# Changing a minibinder against a Cytophagales SRPBCC protein

The target is a ligand-binding SRPBCC domain-containing protein from Cytophagales. Its site is a largely hydrophobic surface formed mainly by helices and loops.

Target sequence: MNFKITTTVSTPFRQVFRLFTKELFIKLSPPFPRLKLLRFDGSNTQDHVAVELDFLLFKQEWESVIVEKKESKEEIYFIDEGIKLPFFLKKWKHKHRIIQKDSKQAEIIDEIEFETPFKPLDILLYPILYFQFAYRKPIYQKVFGKEKTN

The starting minibinder, 79 residues long, met this surface with two helices: SYKFALAFKRILIRLAKILIAKLEERIEELEEDDDDDDDDDDDDLEEDIDDLKKMKKVLKVLQKIENKLIIKVKEEEHN

Structure prediction before any mutation:
Amino acid sequence: MNFKITTTVSTPFRQVFRLFTKELFIKLSPPFPRLKLLRFDGSNTQDHVAVELDFLLFKQEWESVIVEKKESKEEIYFIDEGIKLPFFLKKWKHKHRIIQKDSKQAEIIDEIEFETPFKPLDILLYPILYFQFAYRKPIYQKVFGKEKTN
Amino acid sequence: SYKFALAFKRILIRLAKILIAKLEERIEELEEDDDDDDDDDDDDLEEDIDDLKKMKKVLKVLQKIENKLIIKVKEEEHN
Repeated sequence: MNFKITTTVSTPFRQVFRLFTKELFIKLSPPFPRLKLLRFDGSNTQDHVAVELDFLLFKQEWESVIVEKKESKEEIYFIDEGIKLPFFLKKWKHKHRIIQKDSKQAEIIDEIEFETPFKPLDILLYPILYFQFAYRKPIYQKVFGKEKTN
Repeated sequence: SYKFALAFKRILIRLAKILIAKLEERIEELEEDDDDDDDDDDDDLEEDIDDLKKMKKVLKVLQKIENKLIIKVKEEEHN
């Protein structure tokens, strides 16, 4: 299953990318499940990010590796893929895109691809994952500034 | 806050119950249609029975998490 979430912010794309740090990652964490950061190497190819998720009843590990990073004139992106996933996921791919919109604004785009062990669970999990990434929108805007209206 | 997580889990529990009910209905329909022993539709029936079993386990896990969230919400209200 796939979804995409776009957030417009009032900060140029290179400045946005410079602040894609460990500290931002922690700020983007949803209120549930609770997230404990185990490893954060960065966003370069072969960099790892690992977290522990506390669901109160049990804990699960999530580890991803950056498989691709590219910088161009008006876009920076990096792609992570899951290598250790919670039991309810079989596949995870997250493309992080930061695109220059105009001289003062950028778009932050979270593109998610996932699979679960069986099809009804795909349907159940989709709104969970969508909400967790939609939760990032007000945080991005608080950190980088809201979209400007003409 | 745990109140927001609890509300979201309750929505997921309702969705899981809907998916289970749809699977139960589909299984009943497939079982009614079986007068031939070696029909190829038996693979679909077996898959739906397996999916139903898995979804019932998921529902139980969600309900256990909901119970722990209810406790956490009450602790927040009394602190």

All structures and outcomes here were computed, and none was tested experimentally. Each candidate was built on the current lead, initially the starting design, and compared with it.

## Ile18 to Arg, Lys68 to Ala

Following these changes, the binder was predicted to bind more strongly and became the lead. Position 18, in helix 1, made no consistent target contact either way. In helix 2, Ala68 still met target Leu56 and Leu57, so a small nonpolar group apparently sufficed there. Binder Ile65 gained target Phe55, while binder Lys64 lost target Leu57.

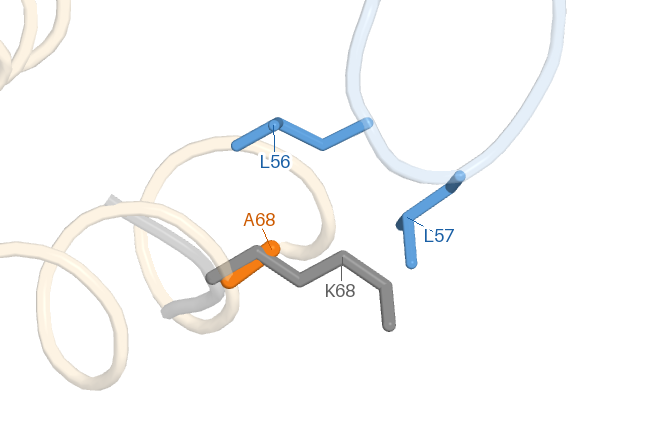
Lys68 to Ala beside target Leu56 and Leu57, with the old side chain gray, the new one orange and target residues blue. In every panel, a dashed line is a polar contact in that particular model; the discussion ignores those that don't recur across predictions.

## Phe8 to Tyr, Lys72 to Tyr

Against the current lead, this candidate ranked far lower for predicted binding and could not be placed reliably. Phe8, in helix 1, had rested against target Ile128 and Phe131, and Lys72, in helix 2, against target Leu56. Burying a hydroxyl at position 8 could be costly, though either tyrosine might be responsible.

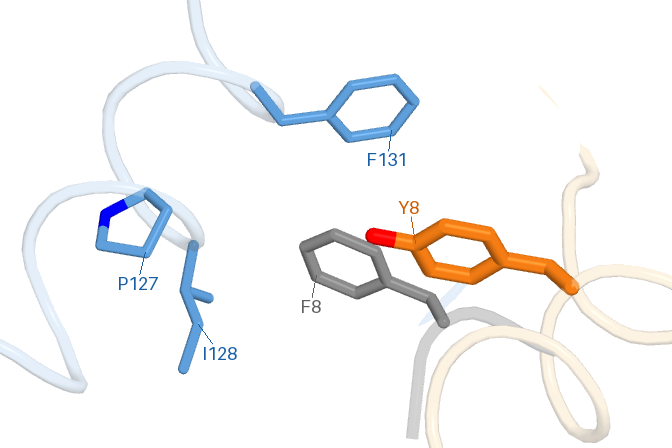
Phe8 to Tyr, overlaid on the earlier pose, with target Pro127, Ile128 and Phe131.

## Leu19 to Glu, Ala68 to Ile

With these changes, the modelled complex formed less readily. Glu19, in helix 1, kept target Ile123 but lost Leu124, plausibly because a carboxylate suits that greasy surface poorly. Ile68 retained alanine's partners, but binder Ile65 lost target Phe32, Phe55 and Phe58.

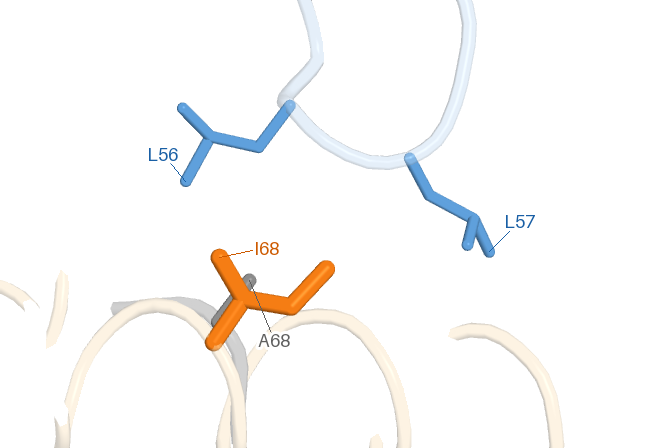
Ala68 to Ile beside target Leu56 and Leu57.

## Phe8 to Asn, Lys72 to Phe

These substitutions sharply reduced predicted affinity. The binder adopted a different pose, in which neither new residue consistently touched the target. Small, polar asparagine probably could not replace the ring against target Ile128 and Phe131, although Phe72 may also have contributed.

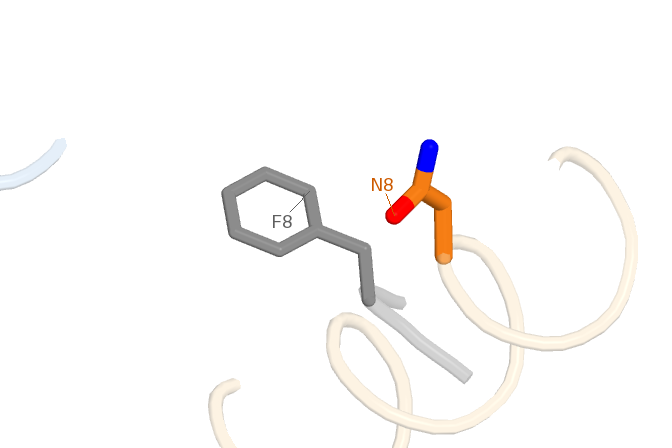
Phe8 to Asn, with the old binder overlaid on the new pose and no target residue near enough to draw.

## Ser1 to Gly, Leu62 to Ala

This candidate was predicted to bind much worse. The N-terminal Ser1 had only grazed target Pro31, and Leu62, in helix 2, target Leu124. Those contacts vanished, as did binder Lys9's with target Phe32 and binder Ile65's with target Phe55. Such modest losses hardly explain the drop; perhaps Leu62 braced the binder's helices.

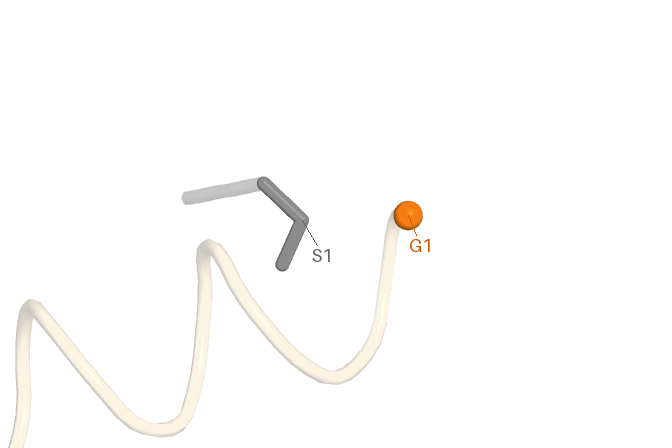
Ser1 to Gly, with the old binder overlaid on the new pose and no target residue within drawing range.

## Leu19 to Ile, Val61 to Leu

The binder bearing these changes was predicted to engage the target more tightly and became the lead. Unlike glutamate, Ile19 kept both target Ile123 and Leu124. In helix 2, the longer Leu61 held target Phe58 and also reached Phe87. Binder Leu23 gained target Pro120, though binder Ile65 lost target Phe55. Broader hydrophobic coverage may explain the gain.

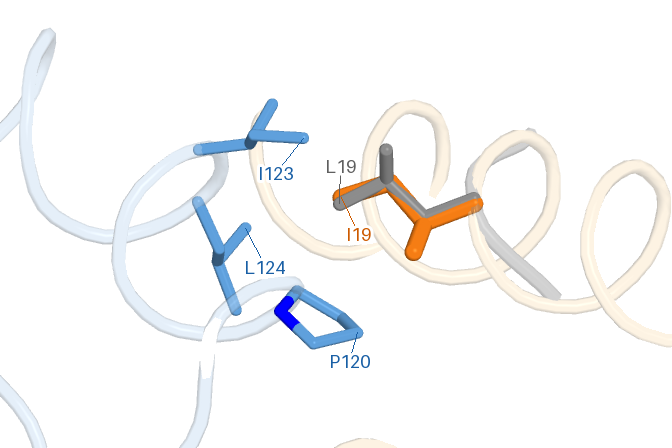
Leu19 to Ile among target Pro120, Ile123 and Leu124.

## Leu12 to Ile, Ile65 to Phe

After these changes, predicted binding was weaker. Ile12, in helix 1, added target Leu124 to its Ile128 contact. However, binder Phe65 traded target Phe32 and Phe58 for Leu57, while binder Leu61 lost target Phe58 and binder Ala68 lost target Leu56. The ring may have been too bulky to nestle between these loops.

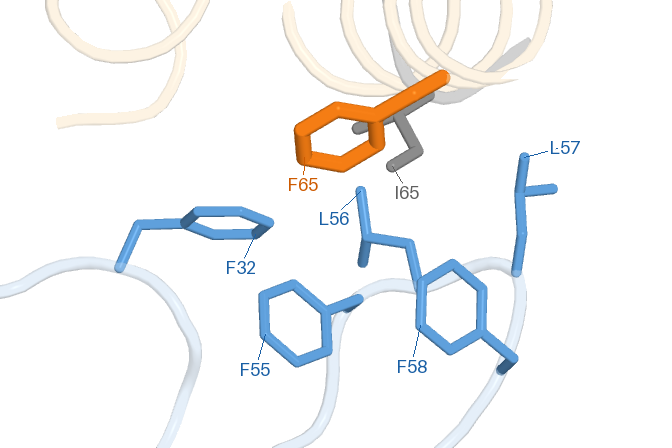
Ile65 to Phe with target Phe32, Phe55, Leu56, Leu57 and Phe58.

## Leu23 to Arg, Met55 to Phe

Compared with the current lead, this candidate ranked far lower for predicted binding, with no dependable placement. Leu23, in helix 1, and Met55, in helix 2, had both met target Pro120, with Met55 also against target Phe118. A charge or a rigid ring could have disrupted that nonpolar fit.

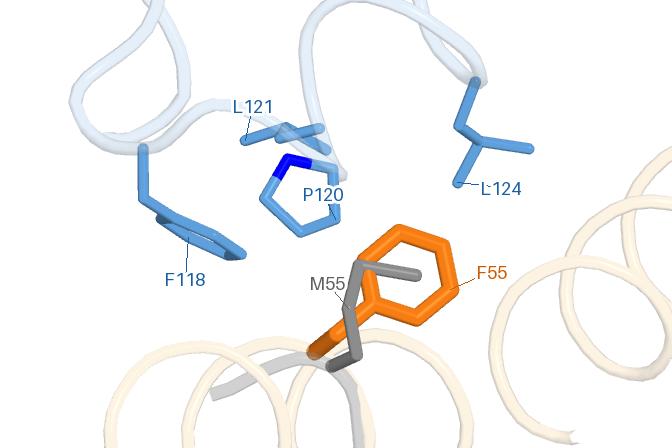
Met55 to Phe beside target Phe118, Pro120, Leu121 and Leu124.

## Tyr2 to Leu, Ala5 to Ser

With these changes early in helix 1, the modelled complex formed far less readily, and its arrangement was uncertain. Tyr2 had hydrogen-bonded to target Arg34, which leucine's side chain cannot do. Ala5 had lain against target Phe32, where serine would introduce a hydroxyl. Either could have hurt.

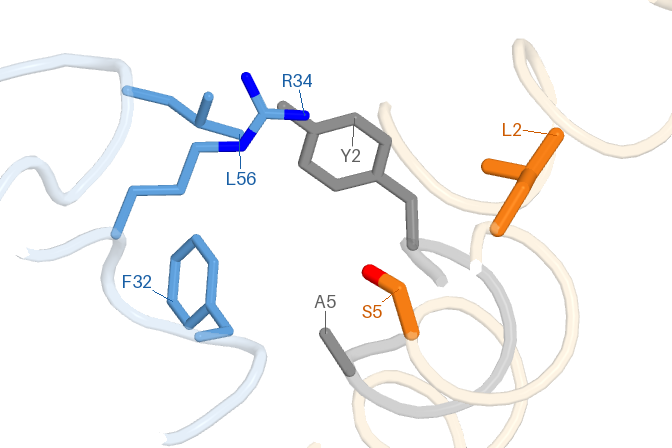
Tyr2 to Leu and Ala5 to Ser, overlaid on the earlier pose, with target Phe32, Arg34 and Leu56.

## Lys9 to Val, Val58 to Ile

These substitutions enhanced predicted affinity and were carried forward. Val9, in helix 1, kept the contact with target Phe32, plausibly benefiting from having no charge beside that ring. In helix 2, position 58 switched from target Leu121 to Phe87.

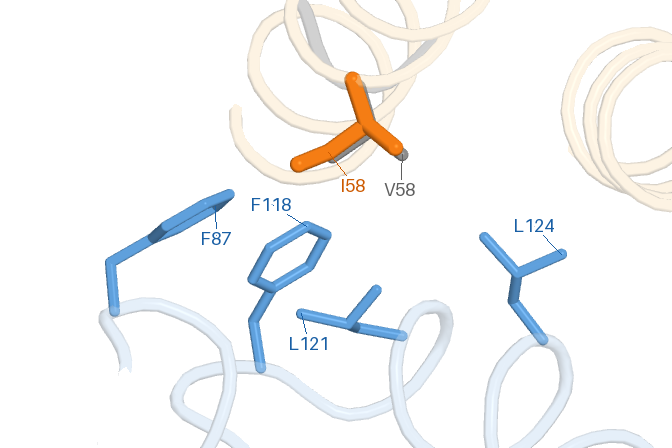
Val58 to Ile among target Phe87, Phe118, Leu121 and Leu124.

## Phe8 to Val, Asp51 to Met

This candidate was expected to bind much worse, and no convincing complex emerged. Valine is hydrophobic but probably too short to span target Ile128 and Phe131 as Phe8 had. Asp51, in helix 2, had sat against target Pro120, so its replacement may also have mattered.

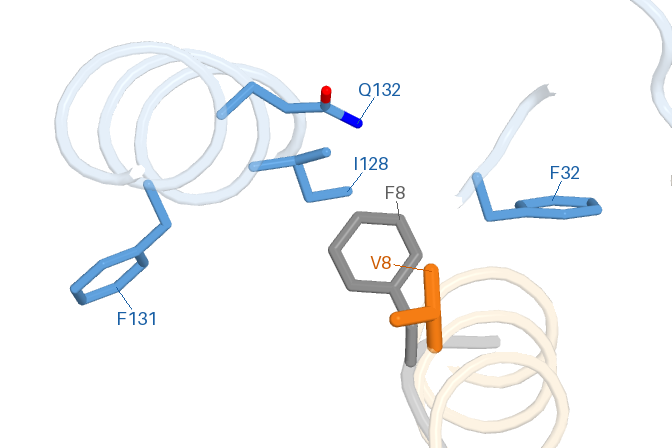
Phe8 to Val with target Phe32, Ile128, Phe131 and Gln132.

## Leu15 to Val, Met55 to Tyr

The binder carrying these changes was predicted to engage the target far less tightly, without a trustworthy pose. Leu15, in helix 1, had only brushed target Leu124 and Pro127. As with phenylalanine, a ring at binder position 55 may have fitted target Phe118 and Pro120 less well than flexible methionine.

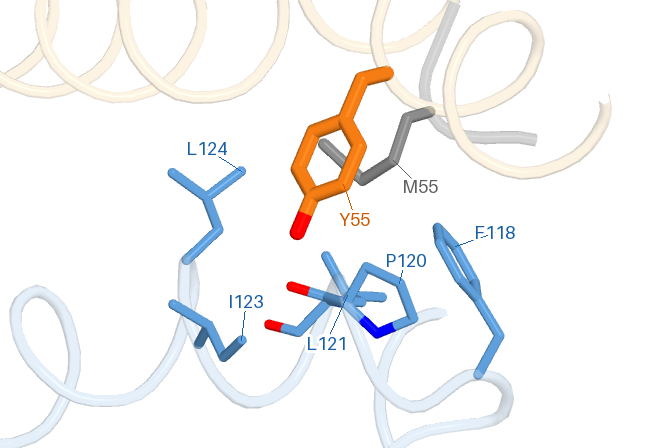
Met55 to Tyr beside target Phe118, Pro120, Leu121, Ile123 and Leu124.

## Ala5 to Pro, Leu12 to Ala

Following these changes, predicted binding was stronger, making this the lead. Pro5 stayed against target Phe32; proline is nonpolar, unlike serine, and is often tolerated near a helix's start. Ala12 only skimmed target Leu124 and Ile128, but binder Leu15 gained target Pro127 and binder Leu69 gained target Phe32. Less bulk may have let the helices settle differently.

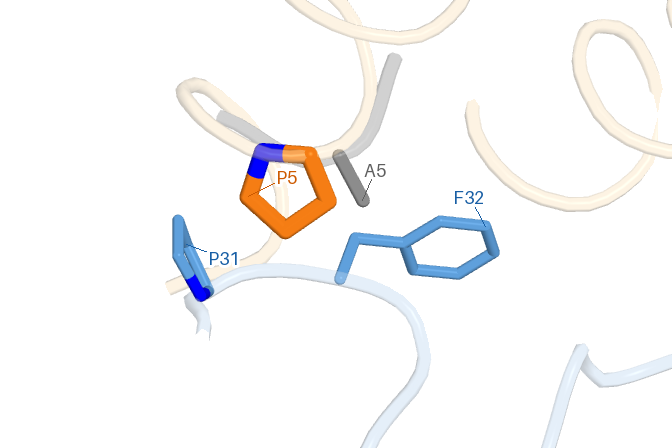
Ala5 to Pro beside target Pro31 and Phe32.

## Tyr2 to Trp, Asp50 to Ser

Set against the current lead, this candidate ranked about equally for predicted binding and was not kept. Trp2 leaned on target Arg34 and Leu56, which Tyr2 by then touched only lightly, yet the fuller contact brought no evident benefit. Position 50, in helix 2, made no consistent contact either way.

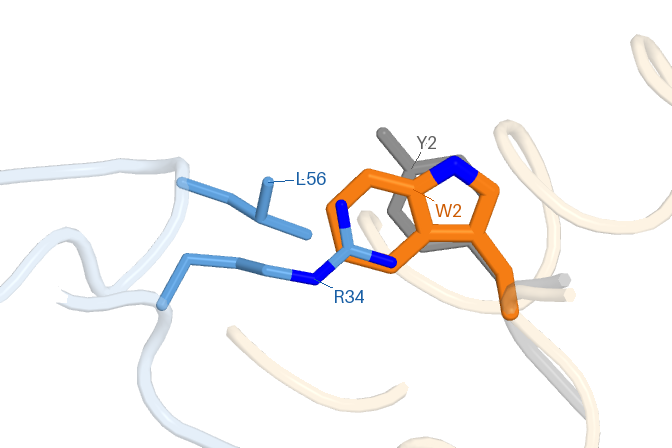
Tyr2 to Trp beside target Arg34 and Leu56.

## Asp50 to Ser, Ile58 to Val

With these changes, the modelled complex formed about as readily, and the lead stayed. Ser50 again had no lasting partner. Val58 returned from target Phe87 to Leu121, and binder Ala12 settled against target Ile128. This hints that Val9 mattered more than Ile58 in their earlier joint gain.

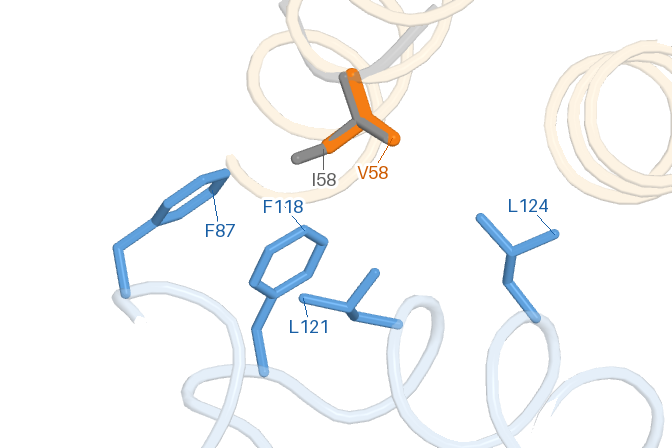
Ile58 to Val among target Phe87, Phe118, Leu121 and Leu124.

## Phe8 to Leu, Leu69 to Trp

These substitutions reduced predicted affinity. Leu8 kept target Phe131 but lost Ile128 and Gln132, while Trp69, in helix 2, retained target Phe32 and Leu56. Binder Leu15 gained target Leu124. The reduced coverage at position 8 seems the likelier cause.

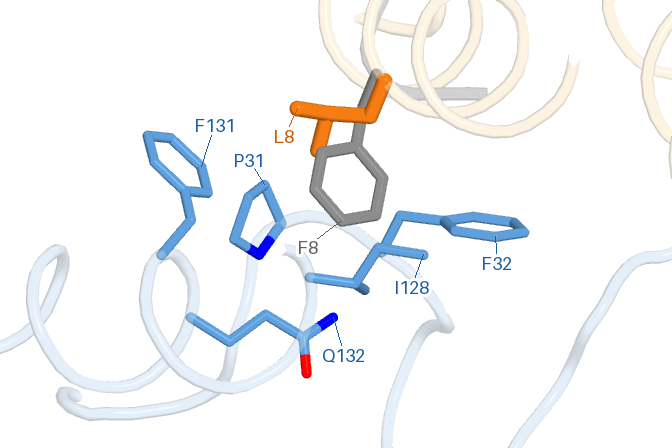
Phe8 to Leu with target Pro31, Phe32, Ile128, Phe131 and Gln132.

## The final design

The best design was the candidate that introduced Pro5 and Ala12, also carrying Val9, Arg18, Ile19, Ile58, Leu61 and Ala68. Its predicted binding was far better than the starting design's, with a confidently modelled interface.

Final sequence: SYKFPLAFVRIAIRLAKRIIAKLEERIEELEEDDDDDDDDDDDDLEEDIDDLKKMKKILKLLQKIENALIIKVKEEEHN

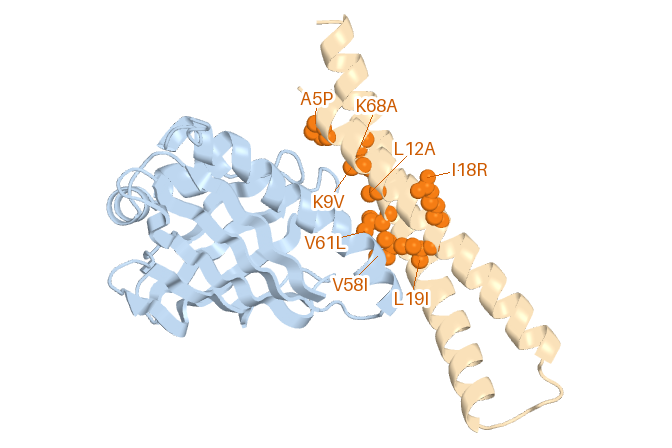
The final complex, with the target pale blue, the binder pale orange and side chains differing from the start as orange spheres.

## What this target wants

Because changes came in pairs, single-position preferences are inferences. In helix 1, the predictions favor Phe8 against target Ile128, Phe131 and Gln132, alongside the untested Phe4 against target Pro31 and Phe131. They favor compact nonpolar residues at binder positions 5 and 9 beside target Phe32, and aliphatic ones at 19 and 23 around target Pro120, Ile123 and Leu124.

In helix 2, they favor flexible Met55 against target Phe118 and Pro120, valine or isoleucine at 58, and Leu61, Ile65 and Leu69 along the target's aromatic loops. Alanine sufficed at binder positions 12 and 68.

The predictions argue against replacing binder Phe8, adding charge at 19 or 23, or putting rings at 55, 65 or 72. Trimming binder Leu62 or losing the aromatic residue at position 2 also looked risky.